Designing a minibinder against a helix-turn-helix protein

The starting design is a helical minibinder of 74 residues, with no reliably placed position on its target, a helix-turn-helix protein. All structures and changes in binding here are computed, not measured.

Target sequence: MFKNQADGRKNLVGIKIHEVRKARGISQRQVADDLNEMGLIIDKNAVQRMESGQRFITDIELITIAKYLDIPLNELMASFSK

Starting binder: SRERNRAFNEAWLARLEAGDREGALRLIEERLERLAARDPNSEAYQFYWFVHVLIRAGLKPDDFRENLPDDPPY

Here is the predicted structure of the unmutated complex.
Amino acid sequence: MFKNQADGRKNLVGIKIHEVRKARGISQRQVADDLNEMGLIIDKNAVQRMESGQRFITDIELITIAKYLDIPLNELMASFSK
Amino acid sequence: SRERNRAFNEAWLARLEAGDREGALRLIEERLERLAARDPNSEAYQFYWFVHVLIRAGLKPDDFRENLPDDPPY
Repeated sequence: MFKNQADGRKNLVGIKIHEVRKARGISQRQVADDLNEMGLIIDKNAVQRMESGQRFITDIELITIAKYLDIPLNELMASFSK
Repeated sequence: SRERNRAFNEAWLARLEAGDREGALRLIEERLERLAARDPNSEAYQFYWFVHVLIRAGLKPDDFRENLPDDPPY
């Protein structure tokens, strides 16, 4: 029985979210704080789990985060490219 | 195959261009059902879930044509 086996990611978009956030120098806490001001009730740990693939990202969360980070549509879609 | 996947993507895009948003969504939903039966954590499933979200959010067909990957997953 595996006790700590890594599972497949529950999202692929979180990889791009992490890359854009790091490139812009924004902390996960700042992201959570700003998303709360935009009406998305979320904490730093949820942001971390999204970026690491440990949780699903809802349609509302995805749209709000992409708008917040101003992620170009082609960059989001590249998360699914070979 | 890539050719069949391109034909699929052209089909739902054509529905959007014709103003048949619900028809486009139905095509995506049918694909998602097959992909979920295969592997709901697959790259292809997550991609078409994302497409479904974008269509519901009102993304226009021109935006899709400009931004879809050349070889979307399947």

Round 1. The model suggests that mutating binder asparagine 67 to methionine and aspartate 71 to tyrosine lowers affinity. These helix 4 and loop positions become more hydrophobic, but the binder's placement stays uncertain, so contacts offer no explanation.

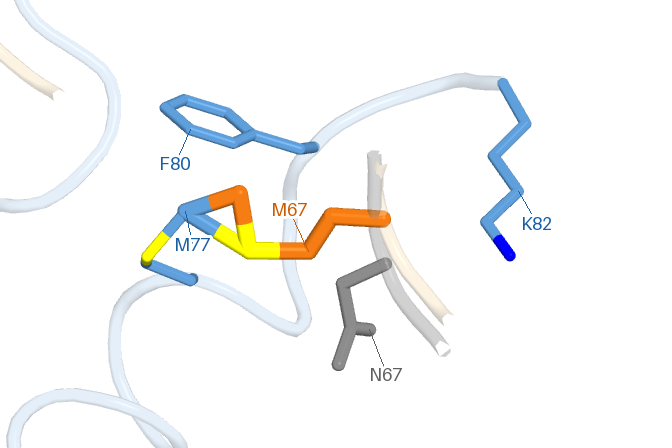
Asparagine 67 to methionine near target Met77 and Phe80, with the old binder laid onto the new pose, the old side chain gray, the new one orange and target residues blue. Dashes in these pictures mark polar contacts in a single prediction; the description keeps to bonds found in a majority of the models.

Round 2. With glutamine 46 to aspartate and aspartate 71 to tryptophan, predicted recognition is poorer than in the starting design. Helix 3 gains a negative charge and the loop trades one for a large ring, without producing a dependable pose.

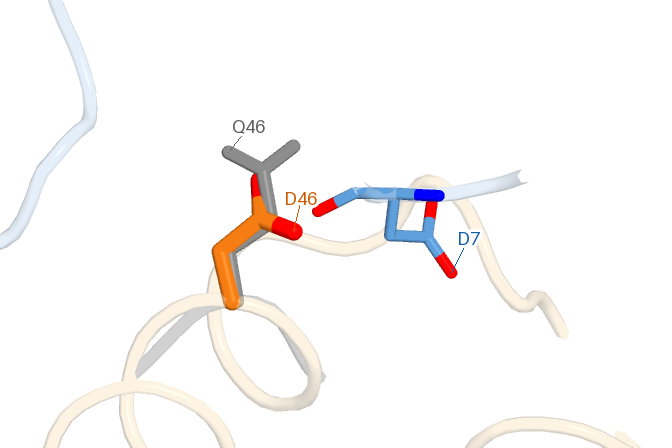
Glutamine 46 to aspartate near target Asp7, with the old binder laid onto the new pose.

Round 3. Asparagine 67 to leucine, on its own, weakens predicted binding. This hydrophobic side chain on helix 4 also leaves the docking unresolved, and the starting design stays.

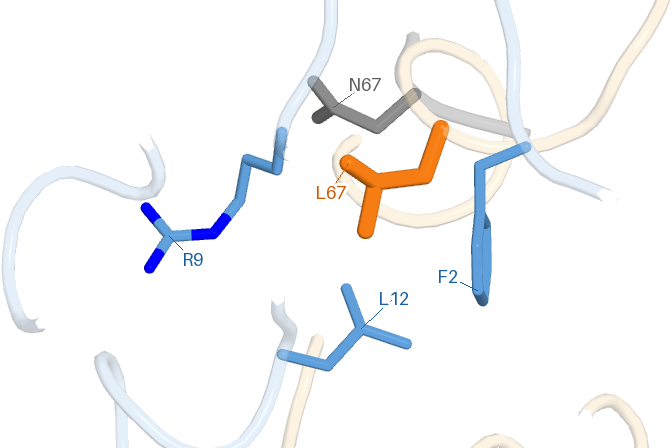
Asparagine 67 to leucine near target Phe2, Arg9 and Leu12, with the old binder laid onto the new pose.

Round 4. With glutamate 43 to arginine and proline 72 to isoleucine, predicted binding surpasses that of the starting design. A defined pose appears, with helix 3 against the target. Binder Arg43 hydrogen-bonds to the backbone of target Phe80, as a long hydrogen-bond donor can, while Ile72, in a loop, only grazes that residue. This round cannot separate the two mutations, and both are carried forward.

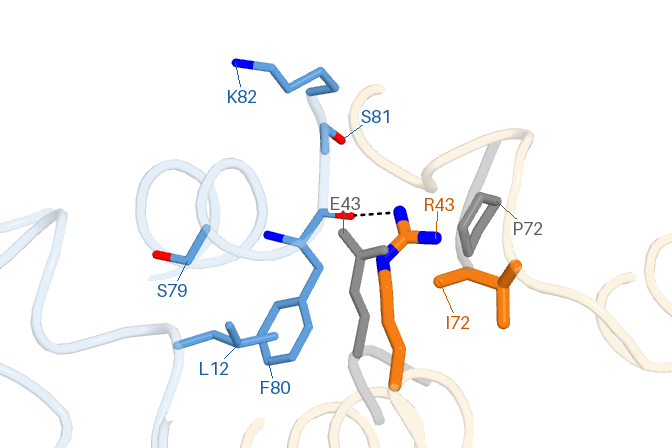
Glutamate 43 to arginine and proline 72 to isoleucine, with target Leu12 and Ser79 through Lys82.

Round 5. After phenylalanine 50 to proline and aspartate 71 to arginine, the modelled interface is much less stable than in the best design so far. Binder Phe50, on helix 3, had rested on a hydrophobic patch of target Val13, Leu62, Leu76, Met77 and Phe80, while Asp71 only brushed Phe80. The pose is now uncertain. Proline may disrupt the helix, though either mutation could contribute.

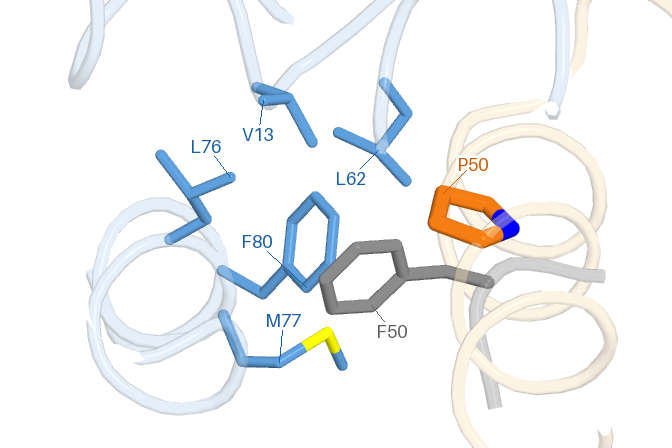
Phenylalanine 50 to proline, with target Val13, Leu62, Leu76, Met77 and Phe80.

Round 6. The model suggests that phenylalanine 50 to tryptophan leaves affinity far lower than before. The binder again loses its defined placement. Tryptophan keeps the aromatic character, so its extra bulk may be more than the patch accommodates.

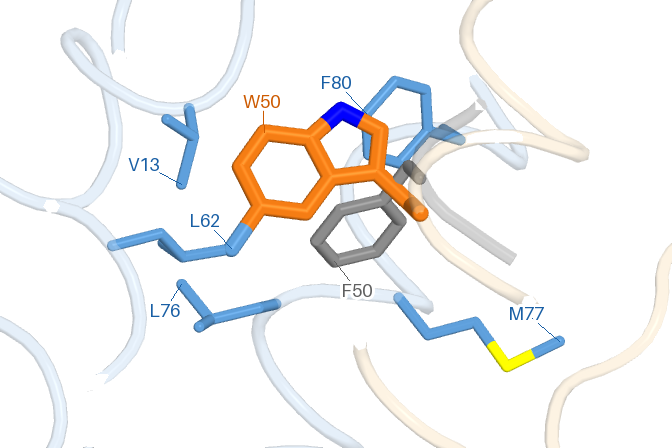
Phenylalanine 50 to tryptophan, with target Val13, Leu62, Leu76, Met77 and Phe80.

Round 7. With glutamine 46 to valine and leucine 54 to valine, predicted recognition is poorer than in the best design so far. Binder Gln46 had lightly touched target Arg9 through Leu12 and Phe80, and Leu54 had lain against target Leu73 and Met77. No reliable pose remains. Valine is shorter and less favorable in a helix, which could matter at either site.

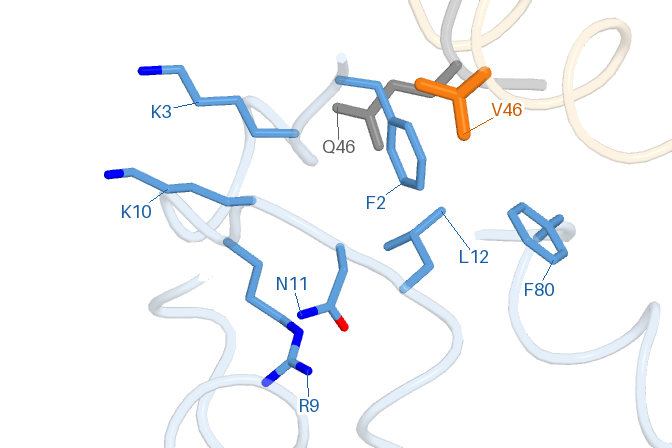
Glutamine 46 to valine, with target Arg9 through Leu12 and Phe80.

Round 8. Phenylalanine 50 to valine improves predicted binding and is kept. Of the target patch, Val50 reaches only Phe80. Elsewhere, binder Arg43, Gln46 and Asn67 gain packing on target Asn4, Phe80 and Asn74 respectively, while binder Leu68 leaves target Met77. A smaller side chain may let its neighbors settle more closely.

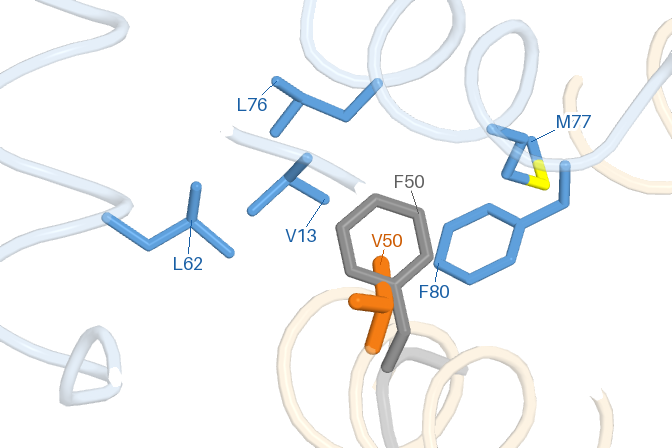
Phenylalanine 50 to valine, with target Val13, Leu62, Leu76, Met77 and Phe80.

Round 9. Predicted binding by the asparagine 41 to glycine variant trails that of the best design so far. This loop residue loses its light touch on target Ala6, Arg9 and Lys10. Binder Trp49 gains target Leu62, but Arg43 leaves target Asn4 and Gln5, and Gln46 loses a hydrogen bond to the target's Arg9 backbone. Glycine may loosen the start of helix 3.

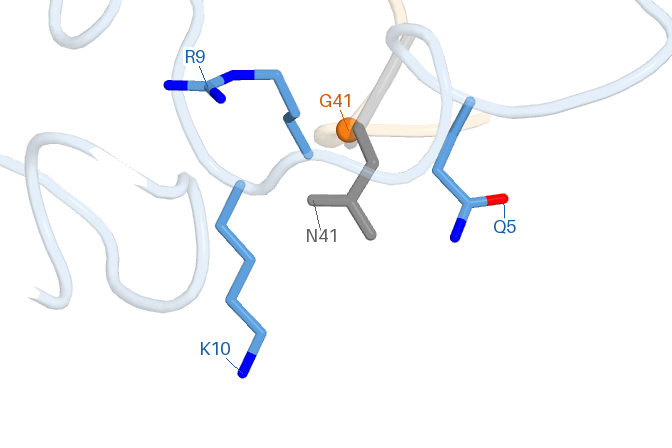
Asparagine 41 to glycine, with target Gln5, Arg9 and Lys10.

Round 10. After leucine 59 to isoleucine, the modelled interface is less stable. This loop residue trades packing on target Asn74 for a glancing contact with target Leu73. Binder Val50 and Val53 gain target Leu62, but Arg43 loses its packing on target Asn4 and Gln5 and its hydrogen bond to Phe80. The altered branching may nudge helix 3.

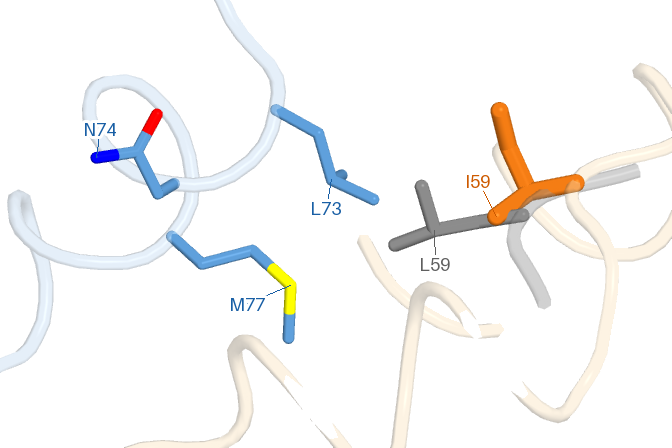
Leucine 59 to isoleucine, with target Leu73, Asn74 and Met77.

Round 11. The model suggests that returning arginine 43 to glutamate leaves affinity far lower. Glu43 still lies against target Leu12 and Phe80, but loses Asn4, Gln5 and the hydrogen bond to the Phe80 backbone. A carboxylate cannot donate that bond, a likely reason for the drop. This single mutation shows that the arginine itself matters.

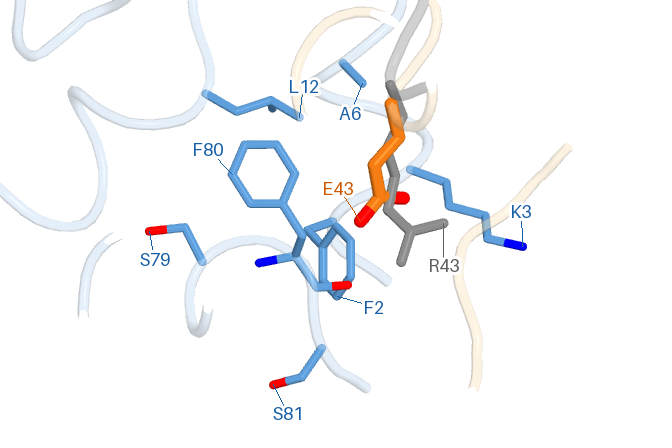
Arginine 43 to glutamate, with target Lys3, Leu12 and Phe80.

Round 12. In the asparagine 41 to arginine variant, predicted recognition is poorer than in the best design so far. Arg41 merely skims target Gln5, and binder Arg43 loses its hydrogen bond to target Phe80 and its packing on Asn4 and Gln5. Since glycine also disturbs Arg43, Asn41 may help position it.

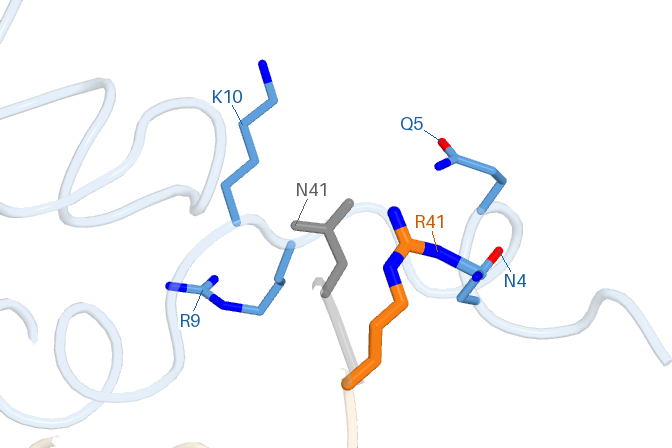
Asparagine 41 to arginine, with target Asn4, Gln5, Arg9 and Lys10.

Round 13. Arginine 43 to leucine greatly weakens predicted binding. Leu43 retains only target Leu12, the binder shifts, and binder Gln46 loses its hydrogen bond to target Arg9. Leucine, like glutamate, lacks arginine's reach and donor groups, so removing a negative charge here seems insufficient.

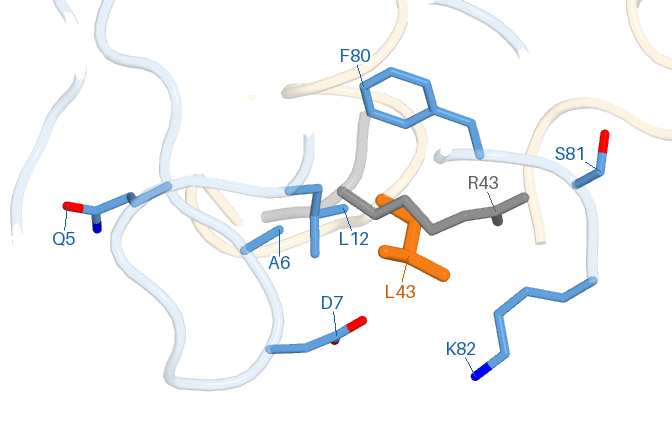
Arginine 43 to leucine, with target Gln5, Leu12 and Phe80.

Round 14. Predicted binding by the tyrosine 74 to arginine variant falls short of the best design so far. Neither side chain at the binder's C-terminus holds a lasting target contact. Binder Arg43, Phe47 and Trp49 lose target Asn4, Met77 and Phe56 respectively, though Trp49 gains Leu62. The contacts do not reveal how the effect spreads.

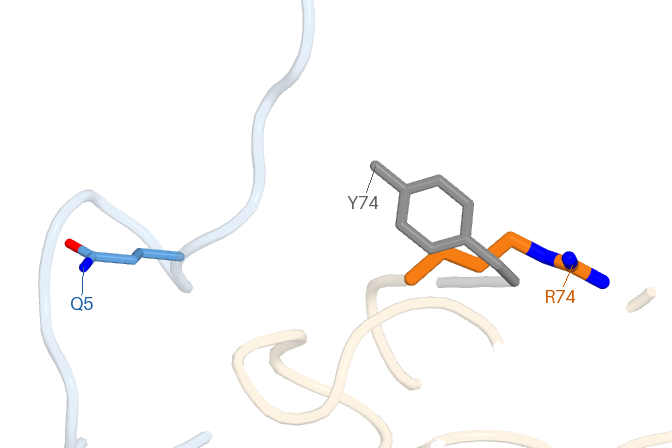
Tyrosine 74 to arginine, with target Gln5.

Round 15. After valine 50 to leucine and isoleucine 72 to methionine, the modelled interface is much more stable, and both are kept. Where Val50 met only target Phe80, Leu50 also reaches Val13, Leu76 and Met77, and binder Trp49 gains target Ile57 and Leu62. Met72 makes no persistent contact, and binder Asn67 and Asp71 lose target Asn74 and Phe2. Leucine plausibly fills the patch without a ring's rigid bulk, but neither mutation is tested alone.

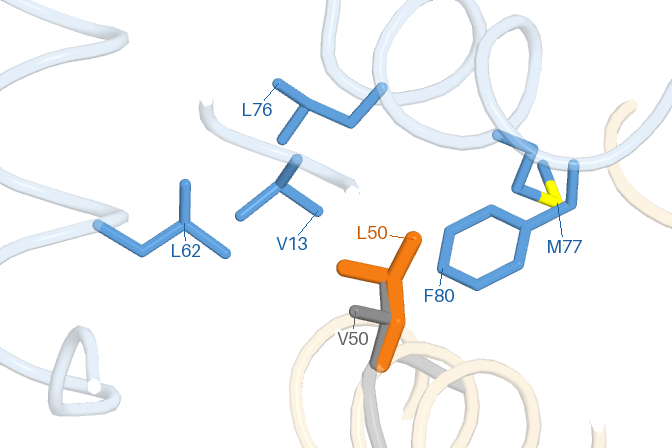
Valine 50 to leucine, with target Val13, Leu62, Leu76, Met77 and Phe80.

Round 16. The model suggests that tryptophan 49 to asparagine with arginine 56 to histidine leaves affinity far lower. On helix 3, binder Trp49 had covered target Phe56 through Asp59 and Leu62, and Arg56 had formed a salt bridge with Asp59. Neither replacement stays in touch with the target. Asparagine lacks the broad ring and histidine is shorter and mostly uncharged, so either loss may be responsible.

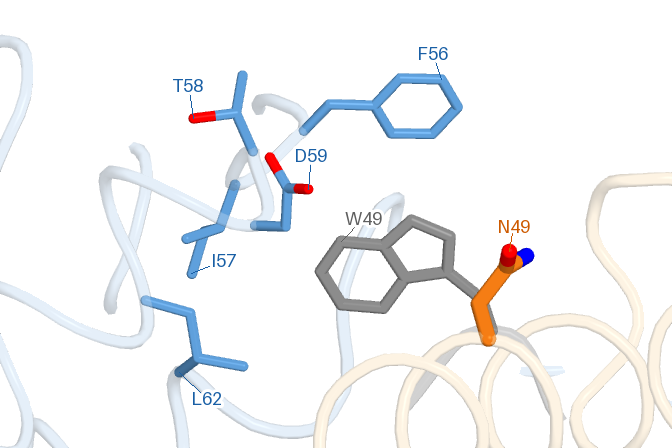
Tryptophan 49 to asparagine, with target Phe56 through Asp59 and Leu62.

The best design overall comes from round 15 and carries Arg43, Leu50 and Met72. Its interface is confidently modelled, and its predicted binding is far better than that of the start.

Final binder: SRERNRAFNEAWLARLEAGDREGALRLIEERLERLAARDPNSRAYQFYWLVHVLIRAGLKPDDFRENLPDDMPY

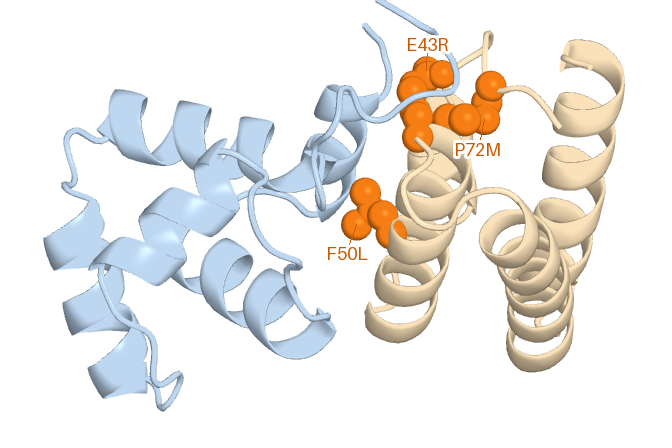
The final complex, with the target pale blue, the binder pale orange and side chains that differ from the start as orange spheres.

The predictions favor a binder that lays helix 3 across the target's hydrophobic patch and secures it with polar contacts at both ends. Position 43 calls for arginine, whose long side chain hydrogen-bonds to the backbone of target Lys3 and Phe80. Binder Gln46 adds bonds to the backbone of target Arg9, Asn11 and Leu12. Position 50 favors an aliphatic side chain, with leucine in the best design, flanked by binder Phe47 and Leu54 on target Met77. Binder Trp49 supplies a broad ring against target Phe56 through Asp59 and Leu62, and Arg56 a positive charge for Asp59, though these two are only tested together.

The predictions disfavor glutamate or leucine at binder position 43, tryptophan and probably proline at 50, and valines at both 46 and 54. They also favor retaining binder Asn41, Leu59 and Tyr74, where the replacements tried disturb contacts elsewhere in the interface.